# Design review: a minibinder for an Omp19 domain-containing protein

The target was an alkaline proteinase inhibitor/outer membrane lipoprotein Omp19 domain-containing protein from Hyphomicrobiales, or possibly one domain of it.

Target sequence: MRAVLLVGLLGTNPAFAANEPASRPSNGRFALHAEACKANDIFLTLKDDRIDLPVFSCTRLAFKPVSARGDTAVWDVAAKHCEGEEGKPGPQRFKLEAKGTSLRILWSDGAKSAPLMRCGK

The site combined largely hydrophobic strands with neighbouring loops bearing several acidic residues. The binder was a helical miniprotein of 89 residues.

Starting sequence: MRSLFDEAVEALKEKLGGDPRARRAIDRFERERDTIPGRGIILLAYAALYSKDPEVRKKALALLEFLAGDDEDAQDLLEKVVEEVRRSQ

Predicted structure:
Amino acid sequence: MRAVLLVGLLGTNPAFAANEPASRPSNGRFALHAEACKANDIFLTLKDDRIDLPVFSCTRLAFKPVSARGDTAVWDVAAKHCEGEEGKPGPQRFKLEAKGTSLRILWSDGAKSAPLMRCGK
Amino acid sequence: MRSLFDEAVEALKEKLGGDPRARRAIDRFERERDTIPGRGIILLAYAALYSKDPEVRKKALALLEFLAGDDEDAQDLLEKVVEEVRRSQ
């Protein structure tokens, strides 16, 4: 009558145990492709609480880890101040996805940027 | 007074708006002008076609390709911008 207690404790998530997700993506310089890295043609700079691209920049970034799985990690980014070529300066939210040495921006409407490659130095 | 963004939208509609996919993309990103990708796609498409500085046109096209990513409307617009750039060479 008693054979019911062991139901299995099988609901495990094997991938979660080993790694703590980083609180933020590493600082870096990123380019459209490897040849641009070699030519020092940098497209995006992420440094501390600032992200810069040719047509816009955002400051006072705050990062919140969303997921980390394999070589892919995603952060939610809240920028208190972004400004660009024209338009109102203001806060923005987006995600950053790092996968291996690549970086993408994931926009709030679900669209993704093209990947950028991390450059040395 | 009319902004550079409004000027860019008008110029893109005149140059590319004959293509239904390009027009749909322009109309969408015009509505999304307060977002980074929406504003950027319009202004960069305009710069890629109309800047007098070849370095600015080249960088604008690269930035446009970056922002377009896997967005179908942005890719449709990008395709027409690239065609127009090649036609004017």

All structures and binding effects described here were computed, not measured. Each variant was compared with the parent sequence, meaning the best design up to that point.

## The rim and the start of helix 3

A68I enlarged an alanine in binder helix 4 that only grazed target Lys112. The variant ranked about level with the parent sequence and was set aside. Isoleucine made the same marginal contact, so its extra bulk probably found little to bury.

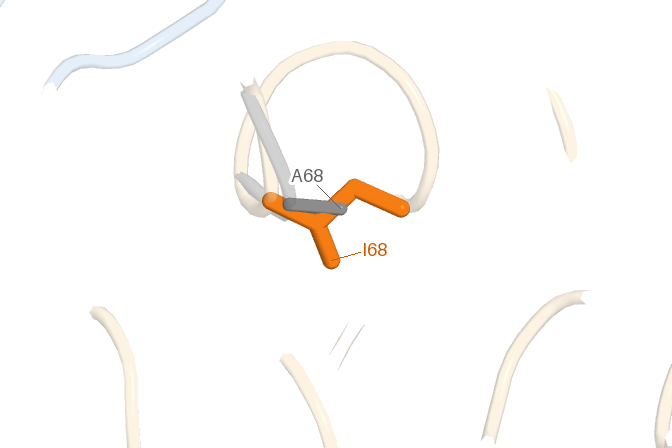
A68I is shown with the old side chain gray and the new one orange; target residues, blue in the close-ups, were too distant to draw here. Dashes in these pictures mark polar contacts in a single prediction; the text follows the consensus of the predictions, so the two can differ.

Binder Ile36, in helix 3, lay against target Phe56, Gln92 and Trp107. I36F was predicted to be harmless but brought no gain, and isoleucine stayed. The binder shifted, leaving the ring just brushing target Asp109. New contacts, including a salt bridge from binder Asp70 to target Arg104, may have offset the lost packing.

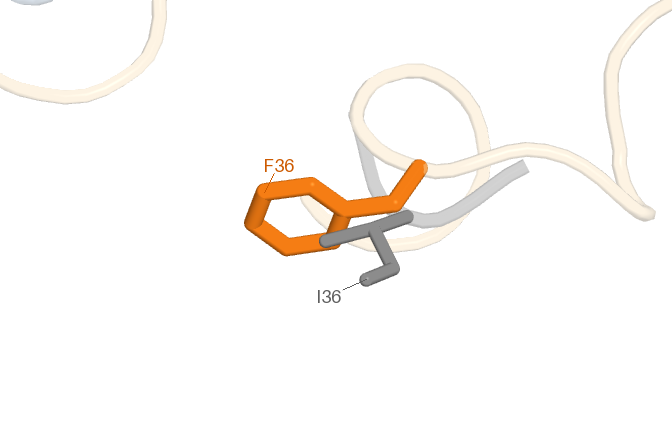
I36F is shown with the old binder laid onto the new pose and no target residue near enough to draw.

R39L replaced a helix 3 arginine that hydrogen-bonded to the backbone of target Glu86. The ranking hardly moved, and arginine was retained. Leucine rested on target Pro89 while binder Leu43 gained contact with target Glu86, suggesting that packing made up for the hydrogen bond.

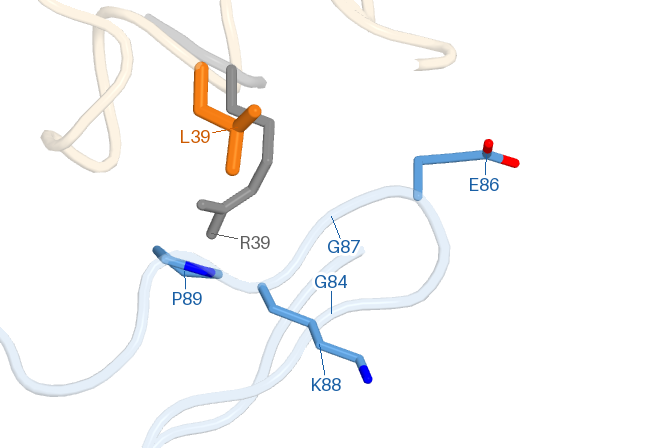
R39L is shown beside the target stretch from Gly84 to Pro89.

## The target loop around Asp109 and Lys112

Binder Asp70, in the loop after helix 4, sat against target Lys112 and hydrogen-bonded to its backbone through both main chain and side chain. D70Y ranked far worse and was dropped. The binder could no longer be placed reliably, perhaps because a bulky ring could not reproduce the short carboxylate's hydrogen bond.

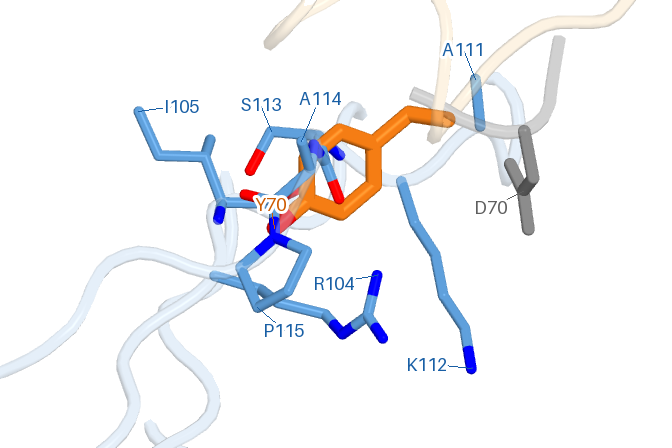
D70Y is laid onto the earlier design's pose, near target Arg104, Ile105 and Ala111 to Pro115.

R28L exchanged a helix 2 arginine, salt-bridged to target Asp109, for leucine. The substitution was predicted to be harmful and was not kept. No dependable binding pose emerged. Binder Glu32 and Asp71 also lay near that aspartate, so the arginine may have eased repulsion among the acids.

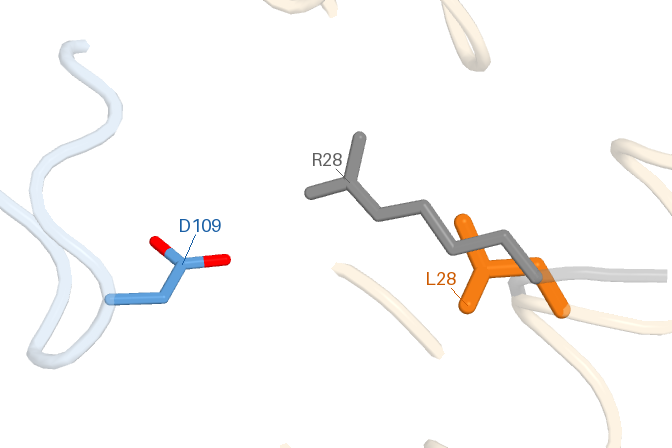
R28L is shown with target Asp109.

## The hydrophobic face under helix 4

Binder Leu63 touched target Phe43 and Pro54. With L63Y the design ranked far better, and this variant became the parent sequence. Tyrosine preserved both contacts, reached target Leu32 and hydrogen-bonded to target Asp41. The larger ring probably covered the hydrophobic patch more fully, with its hydroxyl suited to the polar edge.

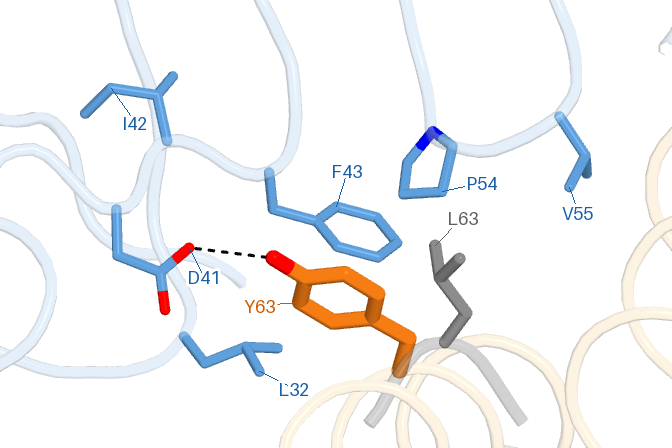
L63Y is shown among target Leu32, Asp41, Phe43, Pro54 and Val55.

## Helix 3 and its neighbours along the acidic loops

R39K shortened binder Arg39, which by then leaned on target Phe56 and hydrogen-bonded to the backbone of target Glu85. It ranked worse, so arginine remained. Lysine bonded to the backbone of target Glu86 instead and lost the packing. Since leucine had been tolerated in the earlier parent sequence, packing may have mattered more than charge.

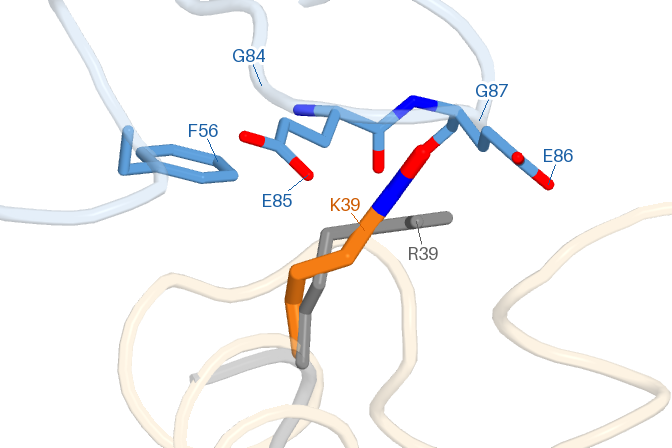
R39K is shown with target Phe56 and Gly84 to Gly87.

L43H put a polar ring where binder Leu43 contacted target Val55. It was predicted to be very harmful, and the parent sequence stood. Histidine hydrogen-bonded to target Glu86 but gave up the valine, and binder Arg28, Arg39 and Asp70 also lost contacts. In this background, the new bond apparently did not repay those losses.

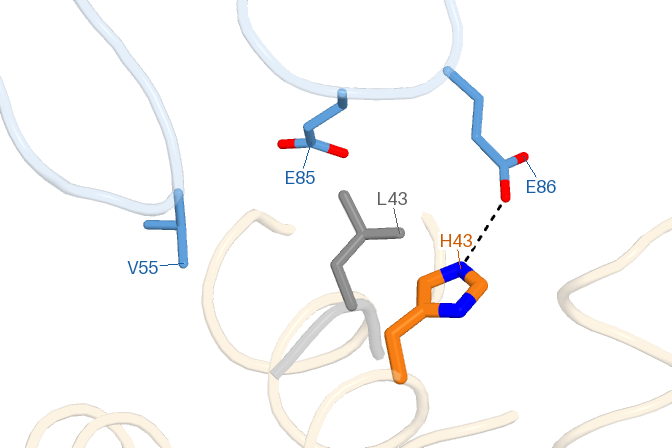
L43H is shown near target Val55, Glu85 and Glu86.

Binder Pro37 lay on target Trp107. P37R ranked better and was carried forward. Arginine kept the tryptophan contact and added a salt bridge to target Asp109, while binder Ile36 gained a backbone hydrogen bond to target Gln92. A long, positively tipped side chain plausibly suited an aromatic surface bordered by an acid.

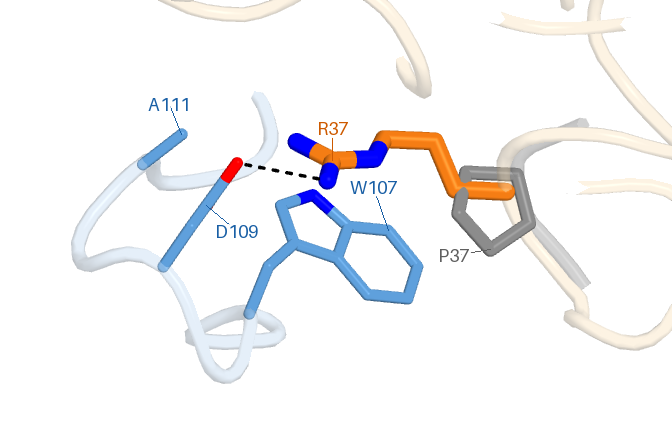
P37R is shown with target Trp107, Asp109 and Ala111.

T35S removed a methyl group from a binder loop residue that skimmed target Gln92. The predicted effect was neutral, and the variant was not adopted. Serine was equally peripheral, so the methyl had probably contributed little.

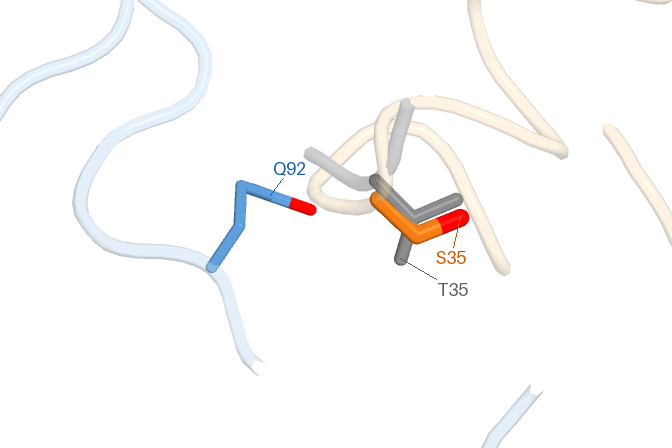
T35S is shown beside target Gln92.

In helix 1, L4V trimmed a leucine resting against target Glu86. The variant ranked much like the parent sequence, which was retained. Valine held the same contact, suggesting that leucine's length was unnecessary.

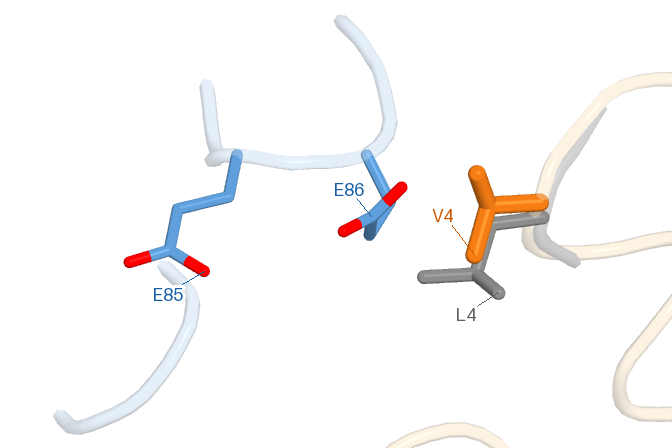
L4V is shown with target Glu85 and Glu86.

One variant combined T35S, I36V, L43H and K58R. Binder Thr35 and Leu43 had only fringe contact with target Gln92 and Glu85, respectively, and binder Lys58 had no consistent partner. Binder Ile36 nestled among target Phe56, Gln92, Phe94 and Trp107. The combination ranked better and became the parent sequence.

Binder Val36 traded target Phe94 for Cys82 and kept its backbone hydrogen bond, and binder His43 settled against target Glu85. Binder Ser35 stayed marginal and Arg58 unengaged. Elsewhere, binder Arg39 and Phe66 gained packing with target Pro89 and Leu53, respectively, while binder Lys59 lost its salt bridge to target Asp41. No single substitution could be credited, although the contrast with L43H alone suggested that histidine's effect depended on its surroundings.

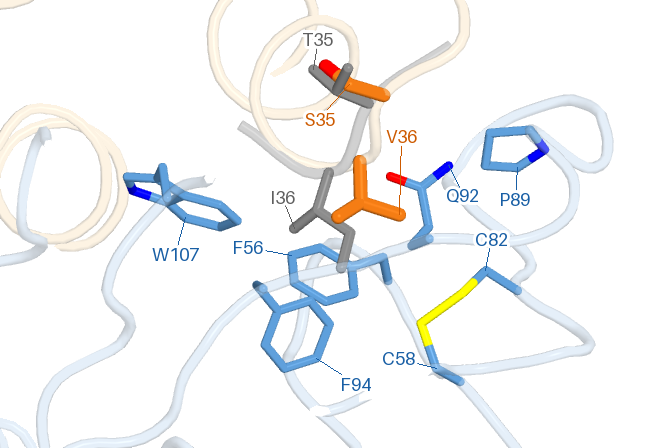
I36V and T35S are shown with target Phe56, Cys82, Pro89, Gln92, Phe94 and Trp107.

F5L, S35E, R37G and A68E were then made together. Binder Phe5 had a backbone hydrogen bond to target Glu86, and binder Arg37 engaged target Trp107 and Asp109. Binder Ser35 lightly touched target Pro89 and Gln92, as binder Ala68 did target Lys112. The variant ranked far worse and was discarded. Its placement was too uncertain to assign contacts. Removing an arginine and adding acids near an acidic site could have been responsible, but the causes were not separable.

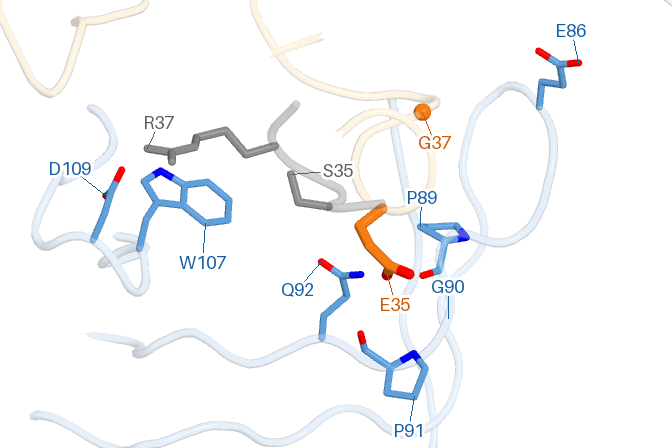
R37G and S35E are laid onto the earlier design's pose, near target Glu86, Pro89, Gln92, Trp107 and Asp109.

R37P restored the starting proline where binder Arg37 spanned target Trp107 and Asp109. This reversal was predicted to be strongly harmful and was rejected. Proline still touched the tryptophan, but the salt bridge vanished, the pose moved and helix 1 lost its contacts with target Glu86. The arginine therefore seemed to help orient the whole binder.

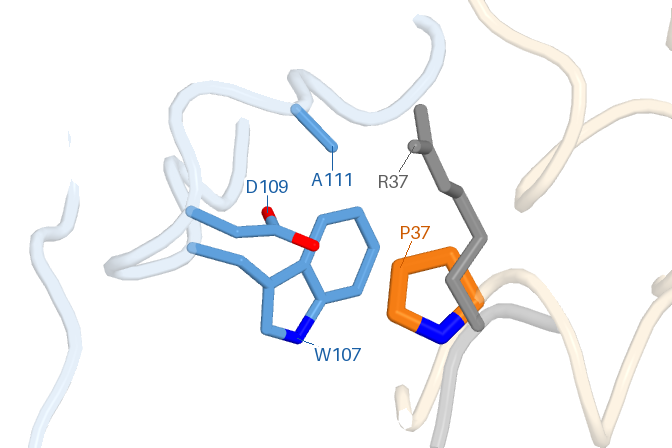
R37P is shown with target Trp107, Asp109 and Ala111, the old binder laid onto the new pose.

R37E reversed the charge of the same arginine, the partner of target Trp107 and Asp109. It ranked far worse, leaving arginine in place. Glutamate lost the tryptophan contact and sat near the aspartate, and the binder again shifted and lost its helix 1 contacts with target Glu86. Charge repulsion probably contributed, and new salt bridges elsewhere evidently did not compensate.

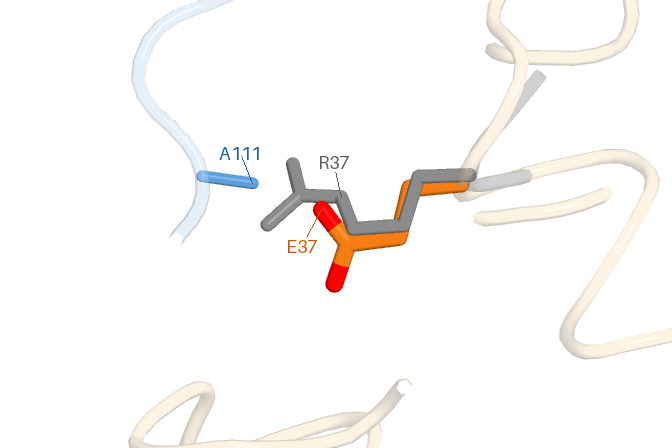
R37E is shown with target Ala111, the old binder laid onto the new pose.

## Helix 1 beside target Glu86

L4N introduced a polar side chain at binder Leu4, which touched target Glu86 and shared a backbone hydrogen bond with it. The ranking was essentially unchanged, and leucine was kept. Asparagine maintained both interactions, although binder Phe5 and Arg39 lost their hydrogen bonds to that glutamate. As with valine, side-chain identity appeared to matter little here.

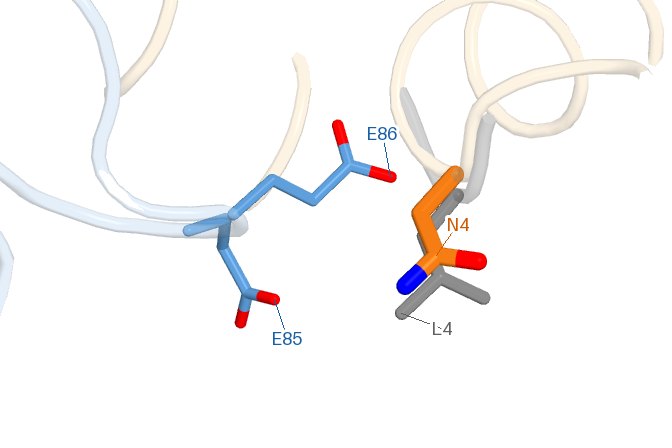
L4N is shown with target Glu85 and Glu86.

## The whole interface

The best design carried T35S, I36V, P37R, L43H, K58R and L63Y. It ranked far better than the starting sequence, and its interface was predicted with confidence.

Final sequence: MRSLFDEAVEALKEKLGGDPRARRAIDRFERERDSVRGRGIIHLAYAALYSKDPEVRRKALAYLEFLAGDDEDAQDLLEKVVEEVRRSQ

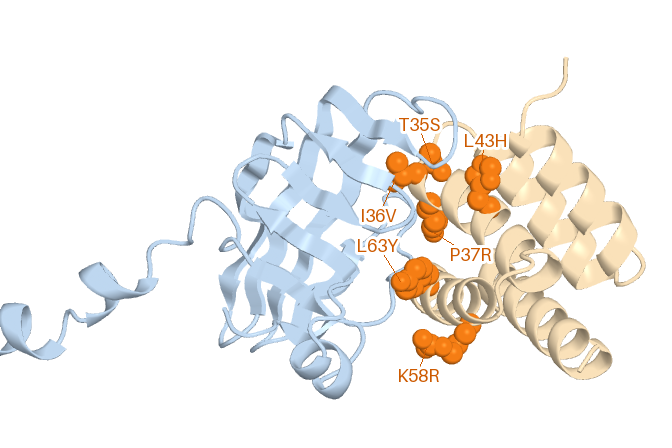
The final complex is shown with the target pale blue, the binder pale orange and side chains that differ from the start as orange spheres.

The predictions most clearly favored tyrosine at binder position 63, covering target Leu32, Phe43 and Pro54, and arginine at 37, engaging target Trp107 and Asp109. The tyrosine's hydrogen bond was absent from the final model, making packing its likelier contribution. They also favored keeping binder Arg28 beside target Asp109, binder Asp70 against the backbone of target Lys112, and arginine over lysine at 39.

Binder Val36, Leu44, Phe66 and Leu67 supplied further hydrophobic packing, though the last three were never varied. Binder positions 4, 35 and 68 tolerated the uncharged replacements tried. The predictions argued against losing positive charge or adding an acid near target Asp109, against a bulky ring at binder position 70, and against using binder His43 without the substitutions that accompanied it.